Substitutions in a minibinder against a Bacteroidota WG repeat protein

The starting design is a 65-residue minibinder whose second strand lies alongside a strand of its target, a WG repeat protein from Bacteroidota. All structures and effects described here come from computation, not experiment.

Target: MKTLLILISFLFLTNSNVMHQDRILKLDENGNIIGLPKEFSPAKFDLNKKILRINDKEIIFPKCLNYYFEEHKNPQLNLSASWYHSKEIMPYYLNFKISDKSVNYGYTILVDLETLELIYVNKSITKGNTTYNPEIELEEKCLTEYKSGIRTLN

Starting design: MIIPAANKREVDRRADELADEAAREGYQVDLFNMRQPNGKPAALVIMERPGEEPDIVLYIALTDQ

The predicted pose of the binder on its target:
Amino acid sequence: MKTLLILISFLFLTNSNVMHQDRILKLDENGNIIGLPKEFSPAKFDLNKKILRINDKEIIFPKCLNYYFEEHKNPQLNLSASWYHSKEIMPYYLNFKISDKSVNYGYTILVDLETLELIYVNKSITKGNTTYNPEIELEEKCLTEYKSGIRTLN
Amino acid sequence: MIIPAANKREVDRRADELADEAAREGYQVDLFNMRQPNGKPAALVIMERPGEEPDIVLYIALTDQ
Repeated sequence: MKTLLILISFLFLTNSNVMHQDRILKLDENGNIIGLPKEFSPAKFDLNKKILRINDKEIIFPKCLNYYFEEHKNPQLNLSASWYHSKEIMPYYLNFKISDKSVNYGYTILVDLETLELIYVNKSITKGNTTYNPEIELEEKCLTEYKSGIRTLN
Repeated sequence: MIIPAANKREVDRRADELADEAAREGYQVDLFNMRQPNGKPAALVIMERPGEEPDIVLYIALTDQ
């Protein structure tokens, strides 16, 4: 207990590699992602077609990812991102959280903000104050299909 | 911040310990088990609490030690 408080106080005072902020983003009715800094513009996500555009890169999410968007009876998509942290450990990312208030599990997809590569996807389970995100379990075929679909627009 | 660990078991143990401590302090915690680009195990612990605007992120990683 005291150890965590001392660690947090020290990290806060140094304001170094732990001082980053996940930002809540909004997805408007036209698919514009609102809340990203200008270097990640234009930013769009078409939820129906599963097309993500950030800056000069685009990916059409392969059908093998549809499960994570559509398994819930009443899915709610929440977008957030992080771009303040040290890239030595974790790339800047866009976070797709899909949840349904009727169940205690959700899905998380993390996409690299600069490359659109898939960083993470799996089911998440919340117990008390902690949400657990186990290691990615996606089939290699799906990972390969995703990676081959990333395009640079010009 | 990178917190070193000697093996995968210690990555998982330290991540769980930090998550449990943070939860007891009233943080909402998001714990990811993942792999580093070099294939070695890591865990990411994200801590959020109302009134503390920057989230606290700790990264526990298997090092070359």

Binder Val29, Leu31 and Asn33 form backbone hydrogen bonds along the target's Asn129 to Glu135 stretch. Binder Asp30 and Arg35 make salt bridges with target Lys97 and Glu135, respectively, while binder Phe32 nestles against target Thr108, Leu110, Tyr120 and Asn133. The binder's helix meets the target's N-terminal region, and its first and fourth strands reach target Ile89.

Each design is made from, and compared with, the baseline: the best design so far. Residues belong to the binder unless marked as the target's.

1. Does p.Ala19Pro compromise recognition of the target? Ala19, in the helix, grazes target Thr130. Prediction: yes, severely. No reliable complex emerges, probably because proline lacks the backbone NH that a helix needs. The baseline stays.

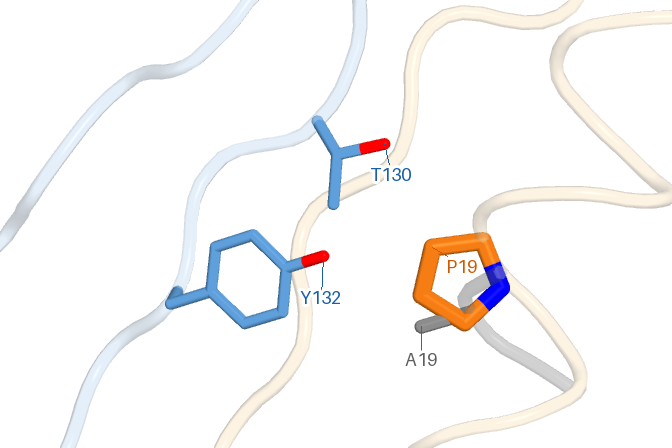
The p.Ala19Pro site with target Thr130 and Tyr132; close-ups show old side chains in gray, new ones in orange and target residues in blue. Here and below, any dashes link polar atoms that lie close in one sampled model; some don't hold up in repeat predictions, and the text doesn't count them.

2. Does p.Ala19Gln + p.Leu31Tyr make this binder stickier? Ala19 lies near target Thr130, and Leu31 rests on target Tyr132 while pairing with the target's backbone. Prediction: no, far less sticky. The binder cannot be placed with confidence. Either larger side chain might crowd the strand junction, and neither is kept.

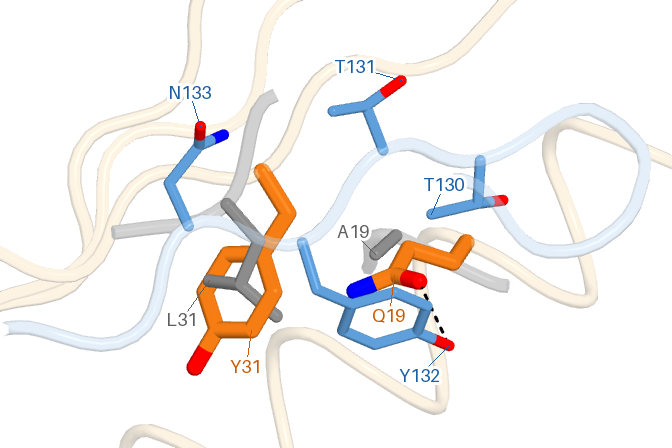
Substitutions p.Ala19Gln + p.Leu31Tyr with target Thr130 through Asn133.

3. Is p.Glu25Arg + p.Asn33Gln + p.Asp55Pro + p.Tyr59Trp predicted to bind more weakly than the baseline, or more strongly? Glu25 touches target Leu5, Asn33 pairs with target Asn133 and Glu135, loop residue Asp55 skims target Val18, His20 and Asp22, and Tyr59 meets target Ile89. Prediction: more strongly, most likely. The binder repositions, and Arg25 hydrogen-bonds to target Ser9 and leans on target Phe12. Gln33 loses its backbone bond to target Glu135, Pro55 stays peripheral, and Trp59 retains target Ile89. Arginine's reach may help, but the credit is shared. This becomes the baseline.

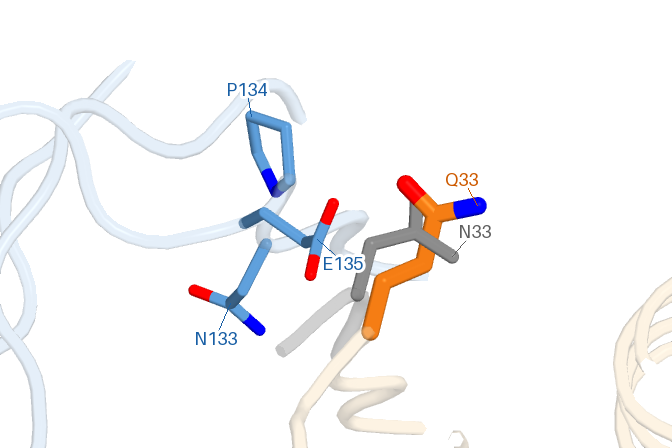
Substitution p.Asn33Gln with target Asn133, Pro134 and Glu135.

4. Can you tell whether p.Asp30Tyr affects binding? Asp30 bridges to target Lys97 and hydrogen-bonds to target Asn133. Prediction: it seems to, as binding weakens sharply. No dependable arrangement is found. A bulky, neutral ring presumably cannot replace the small carboxylate beside the lysine, so Asp30 stays.

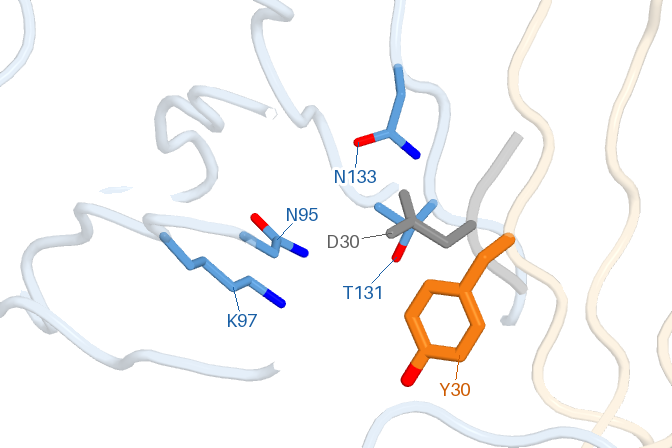
Substitution p.Asp30Tyr with target Asn95, Lys97, Thr131 and Asn133.

5. Is p.Met47Ala expected to bring about stronger binding? Met47, on the third strand, presses against target Phe12. Prediction: yes, stronger binding results. Ala47 only brushes that ring, while Pro55 gains target Ser82 and His85. Removing bulk may let the surrounding surfaces settle together. Ala47 joins the baseline.

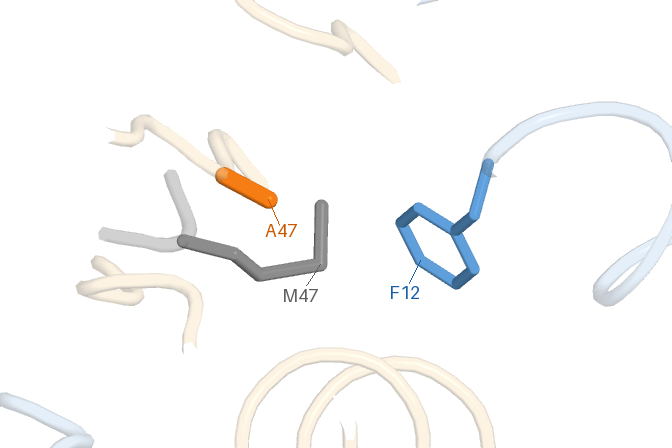
Substitution p.Met47Ala with target Phe12.

6. Does p.Ala19Asn + p.Leu31Val + p.Gly51Tyr + p.Pro54Gln compromise recognition? Ala19 grazes target Thr130, and Leu31 rests on target Tyr132. In the loop, Gly51 skims target Met19 to Gln21, and Pro54 meets target Tyr84 and His85. Prediction: yes, badly. Asn19 gains hydrogen bonds to target Thr130 and Tyr132, and Gln54 a backbone bond to target Asn15, while Tyr51 adds little. However, Val31 loses target Tyr132, and Tyr27 loses its backbone bond to target Asn129. These losses may outweigh the gains. The baseline stands.

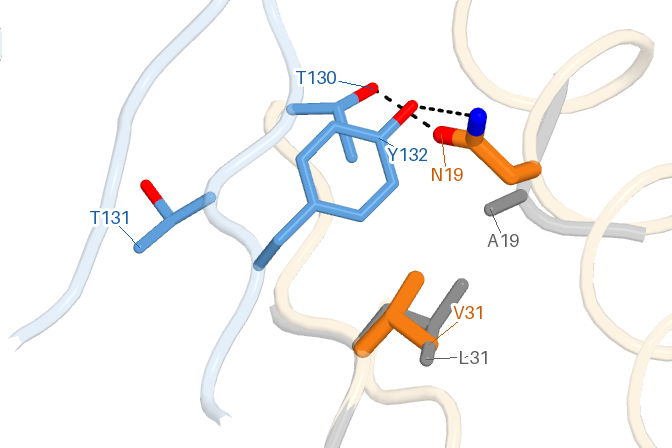
Substitutions p.Ala19Asn + p.Leu31Val with target Thr130, Thr131 and Tyr132.

7. Does p.Tyr27Arg make the binder stickier? Tyr27, just before the second strand, contacts target Phe12 and bonds through its backbone to target Asn129. Prediction: no, much less sticky. Arg27 still reaches target Phe12, but the backbone bond goes, Asp30 loses its salt bridge, and Phe32 leaves target Thr108 and Leu110. The tyrosine ring may help align the strand, and it is retained.

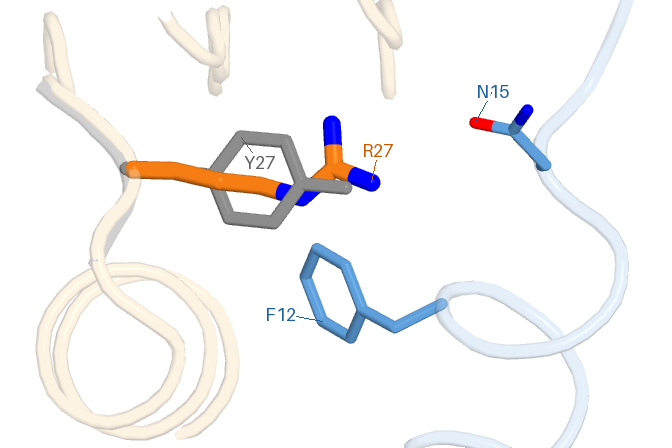
Substitution p.Tyr27Arg with target Phe12 and Asn15, the old binder overlaid on the new pose.

8. Would p.Ile60Leu + p.Leu62Arg be expected to bind more weakly or more strongly? Neither fourth-strand residue touches the target consistently. Prediction: more strongly, most likely. The binder reseats, bringing Leu60 against target Ile89 and Leu58 against target His85 and Ile89. Arg62 only approaches target Glu88. Better hydrophobic burial is a plausible reason, though neither substitution is tested alone. Both enter the baseline.

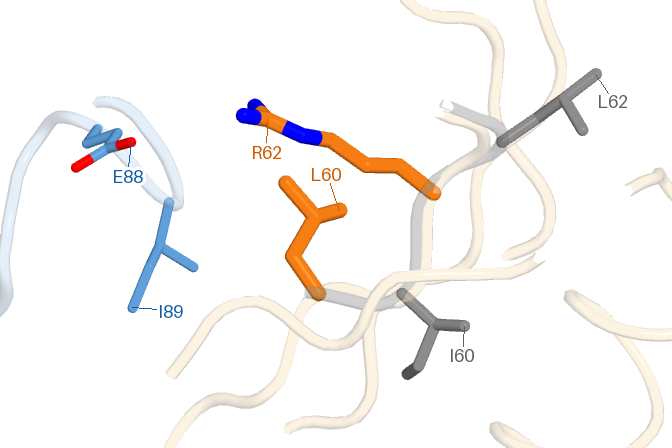
Substitutions p.Ile60Leu + p.Leu62Arg with target Glu88 and Ile89, the old binder overlaid on the new pose.

9. Can you tell whether p.Leu31Phe + p.Phe32Trp affects binding? Leu31 pairs with target Thr131 and Asn133, and Phe32 sits against target Thr108, Leu110, Tyr120 and Asn133. Prediction: it seems to, with a steep decline. No credible complex forms, perhaps because the added bulk pushes the strands apart. Both are dropped.

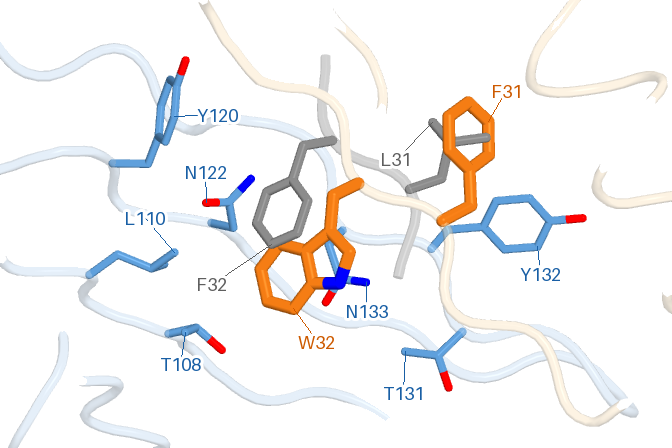
Substitutions p.Leu31Phe + p.Phe32Trp with target residues including Thr108, Leu110, Tyr120 and Tyr132.

10. Is p.Met1Ile + p.Phe32Tyr expected to bring about stronger binding? Met1 touches target Leu11, and Phe32 occupies the patch around target Leu110. Prediction: no, binding weakens greatly. The binder's placement becomes uncertain. A hydroxyl may suit that partly hydrophobic patch poorly, although Ile1 could also contribute. The baseline is unchanged.

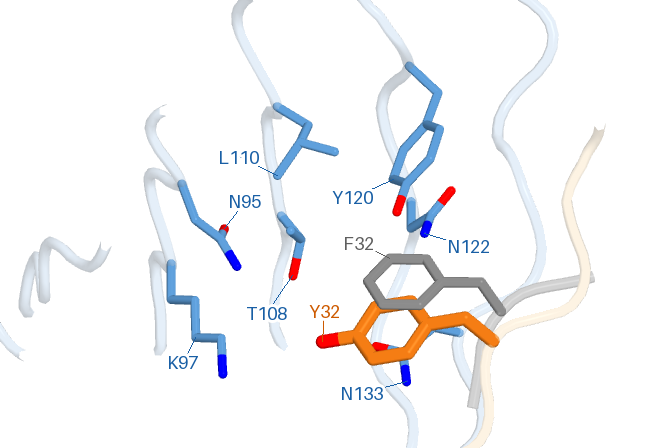
Substitution p.Phe32Tyr with target residues including Thr108, Leu110 and Tyr120.

11. Does p.Leu18Lys + p.Arg24Lys + p.Leu31Ile + p.Phe32Tyr compromise recognition? In the helix, Leu18 touches target Ile8 and Arg24 has no regular partner; Leu31 and Phe32 sit as before. Prediction: yes, heavily. Neither lysine engages. Ile31 gains target Thr130 and Tyr132, but Tyr32 misses target Leu110, and both Asp30 and Gln33 lose hydrogen bonds to target Asn133. The hydroxyl is again a suspect, without being isolated. None is kept.

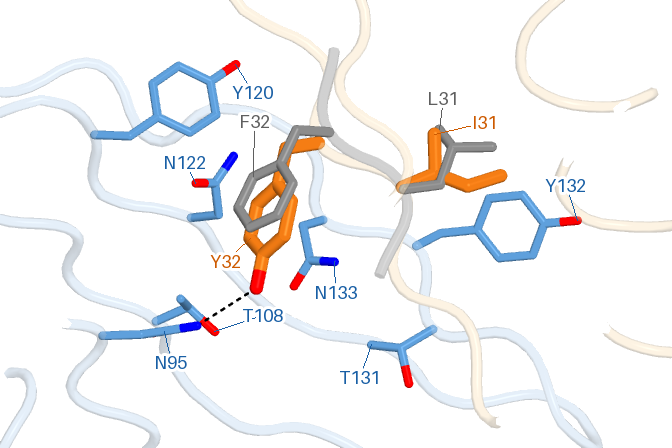
Substitutions p.Leu31Ile + p.Phe32Tyr with target residues including Thr108, Tyr120, Tyr132 and Asn133.

12. Does p.Arg24Tyr + p.Ile56Arg make the binder stickier? Arg24 is unengaged, and Ile56, on the fourth strand, touches target Asp22. Prediction: no, about equally sticky. Tyr24 stays unengaged, while Arg56 hydrogen-bonds to target Ala81 and Tyr84. The cost of taking a charged group out of water may cancel that gain. The baseline stays.

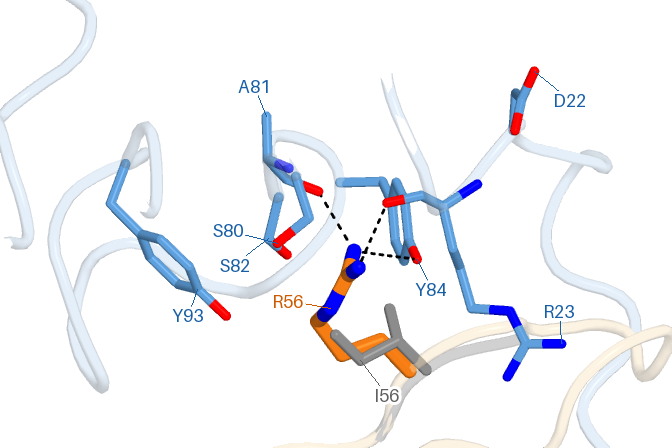
Substitution p.Ile56Arg with target residues including Asp22, Arg23, Ala81 and Tyr84.

13. Is p.Trp59Tyr + p.Leu60Ile predicted to bind more weakly or more strongly? Trp59 now lies against target Phe12, and Leu60 against target Ile89. Prediction: far more weakly, most likely. With these starting residues restored, Tyr59 turns to target Ile89, Ile60 disengages, and Leu58 loses target His85 and Ile89. This apparently undoes the packing gained in design 8, so both reversions are discarded.

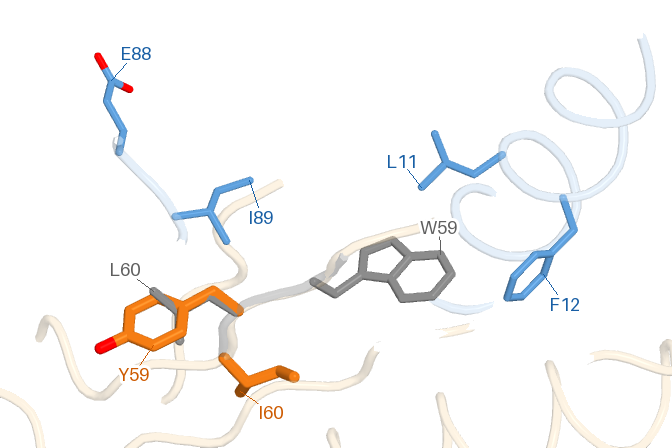
Substitutions p.Trp59Tyr + p.Leu60Ile with target Leu11, Phe12, Glu88 and Ile89.

14. Can you tell whether p.Ala47Tyr + p.Trp59Val affects binding? Ala47 brushes target Phe12, and Trp59 rests against it. Prediction: it seems to, as binding falls steeply. Neither replacement holds a contact, and Phe32 slips off target Thr108 and Leu110. A ring at 47 apparently cannot stand in for one at 59. The baseline stands.

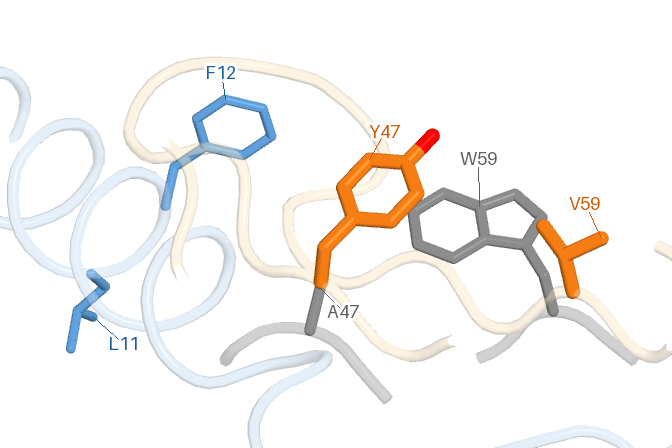
Substitutions p.Ala47Tyr + p.Trp59Val with target Leu11 and Phe12.

15. Is p.Ile2Arg + p.Asp30Tyr + p.Leu44Glu + p.Trp59Met expected to bring about stronger binding? The original residues meet target Glu88, Lys97, Met90 and Phe12, respectively. Prediction: no, binding is much weaker. No trustworthy complex emerges. Tyr30 did this alone in design 4 and may suffice here, so little is learned about the others. All are dropped.

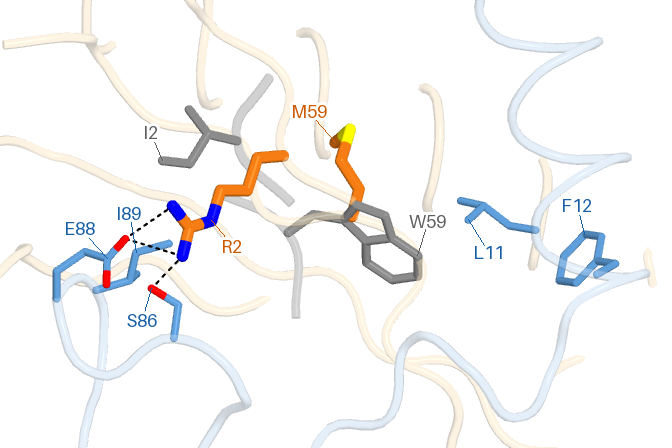
Substitutions p.Ile2Arg + p.Trp59Met with target Leu11, Phe12, Ser86, Glu88 and Ile89.

16. Does p.Glu17Asp + p.Leu18Phe compromise recognition? Glu17 skims target Met1 and Leu4, and Leu18 touches target Ile8. Prediction: no, recognition is essentially unaffected. Asp17 remains marginal, while Phe18 meets target Ser9, Phe10 and Leu13. The target's helix seems to offer another, comparable hydrophobic face. The baseline is retained.

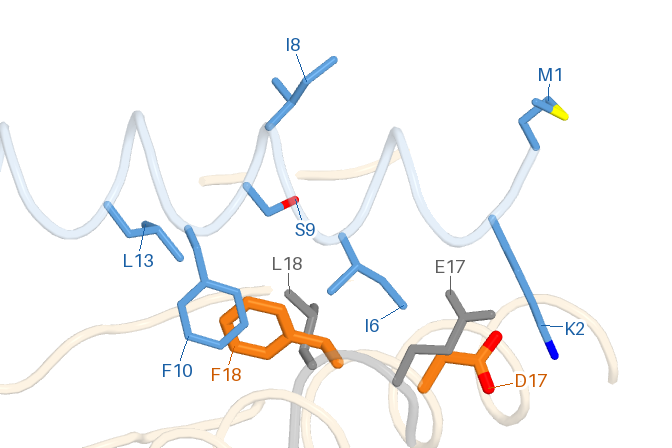
Substitutions p.Glu17Asp + p.Leu18Phe with target residues including Ile8, Ser9, Phe10 and Leu13.

17. Does p.Ala22Asn + p.Gln33Ser + p.Met34Asn + p.Leu58Lys make the binder stickier? Ala22 touches target Phe12, Gln33 pairs with target Asn133, Met34 grazes target Ile119, and Leu58 contacts target His85, Ile89 and Met90. Prediction: no, far less sticky. Ser33 and Asn34 add hydrogen bonds to target Glu135 and Asn122, respectively, but Asn22 and Lys58 disengage and Asp30's salt bridge breaks. Polar groups probably suit the hydrophobic sites at 22 and 58 poorly. None carries forward.

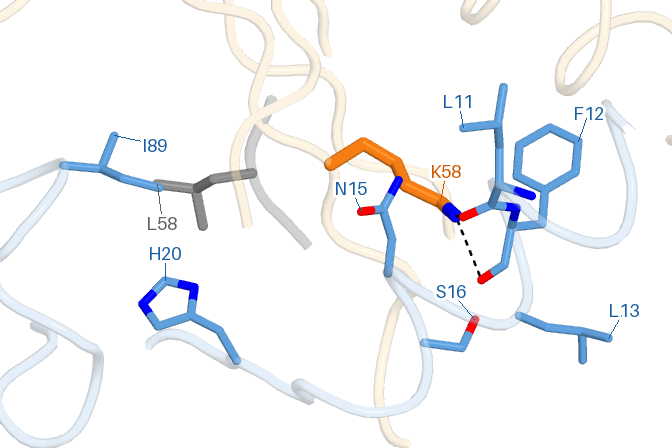
Substitution p.Leu58Lys with target residues including Phe12, His20 and Ile89.

18. Would p.Glu48Asp + p.Pro54Ala be expected to bind more weakly or more strongly? Glu48, on the third strand, hovers near target Arg23, and Pro54 touches target Asn15. Prediction: more weakly, most likely. Asp48 forms a salt bridge with target Arg23, and Ala54 meets target Tyr84 and His85, but Leu58 loses target His85 and Ile89. The bridge may not repay that lost packing. The baseline stays.

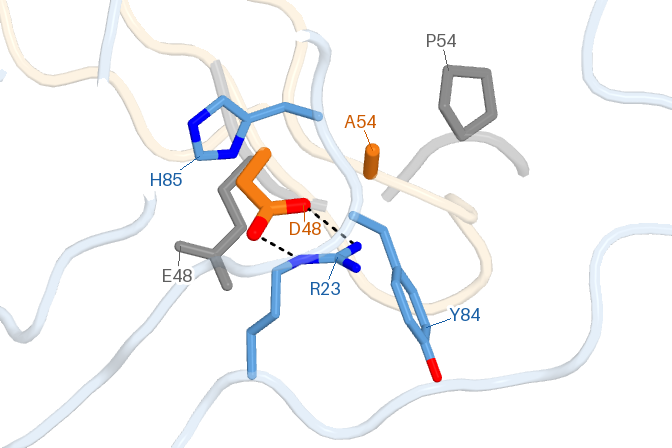
Substitutions p.Glu48Asp + p.Pro54Ala with target Arg23, Tyr84 and His85, the old binder overlaid on the new pose.

19. Can you tell whether p.Ile2Thr + p.Met34Arg + p.Glu53Leu + p.Pro54Glu affects binding? Ile2 touches target Glu88, Met34 grazes target Ile119, Glu53 skims the target around Ser16, and Pro54 meets target Asn15. Prediction: it seems to, as binding weakens greatly. Arg34 gains target Met90 and Tyr120, but Thr2 detaches, Leu53 and Glu54 make only glancing contact, and Leu58 loses its partners. Removing proline may loosen the loop leading into the fourth strand. None is kept.

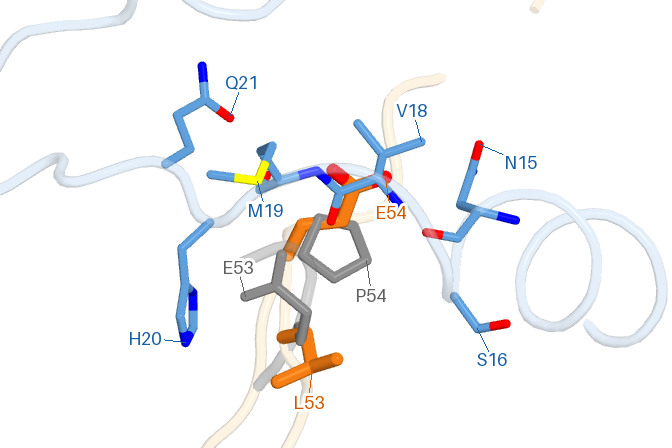
Substitutions p.Glu53Leu + p.Pro54Glu with target Asn15, Ser16 and Val18 through Gln21.

The best overall is design 8, which has a confidently modelled interface and is predicted to bind far better than the start. It carries p.Glu25Arg + p.Asn33Gln + p.Met47Ala + p.Asp55Pro + p.Tyr59Trp + p.Ile60Leu + p.Leu62Arg.

Final design: MIIPAANKREVDRRADELADEAARRGYQVDLFQMRQPNGKPAALVIAERPGEEPPIVLWLARTDQ

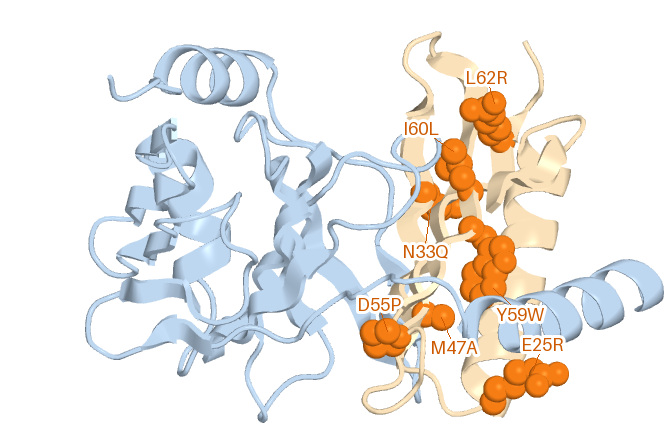
The final complex, with the target in pale blue, the binder in pale orange and side chains that differ from the start as orange spheres.

For this target, the predictions favor a binder strand paired along target Asn129 to Asn133, with Tyr27 at its entrance, a small acid at 30 facing target Lys97, and phenylalanine at 32 against target Thr108, Leu110 and Tyr120. Around target Phe12, they favor alanine at 47, alongside Ala22, Arg25 and Trp59. Leucines at 58 and 60 cover target Ile89, and either leucine or phenylalanine at 18 suits the target's helix. Much of this rests on substitutions made in groups.

The predictions argue most directly against proline at 19, arginine at 27 and tyrosine at 30. More tentatively, they discourage larger rings at 31 and 32, polar residues at 22 and 58, and replacing Pro54 or Trp59. Extra hydrogen bonds or salt bridges bring no predicted gain in the designs where the central strand's contacts or Leu58's packing give way.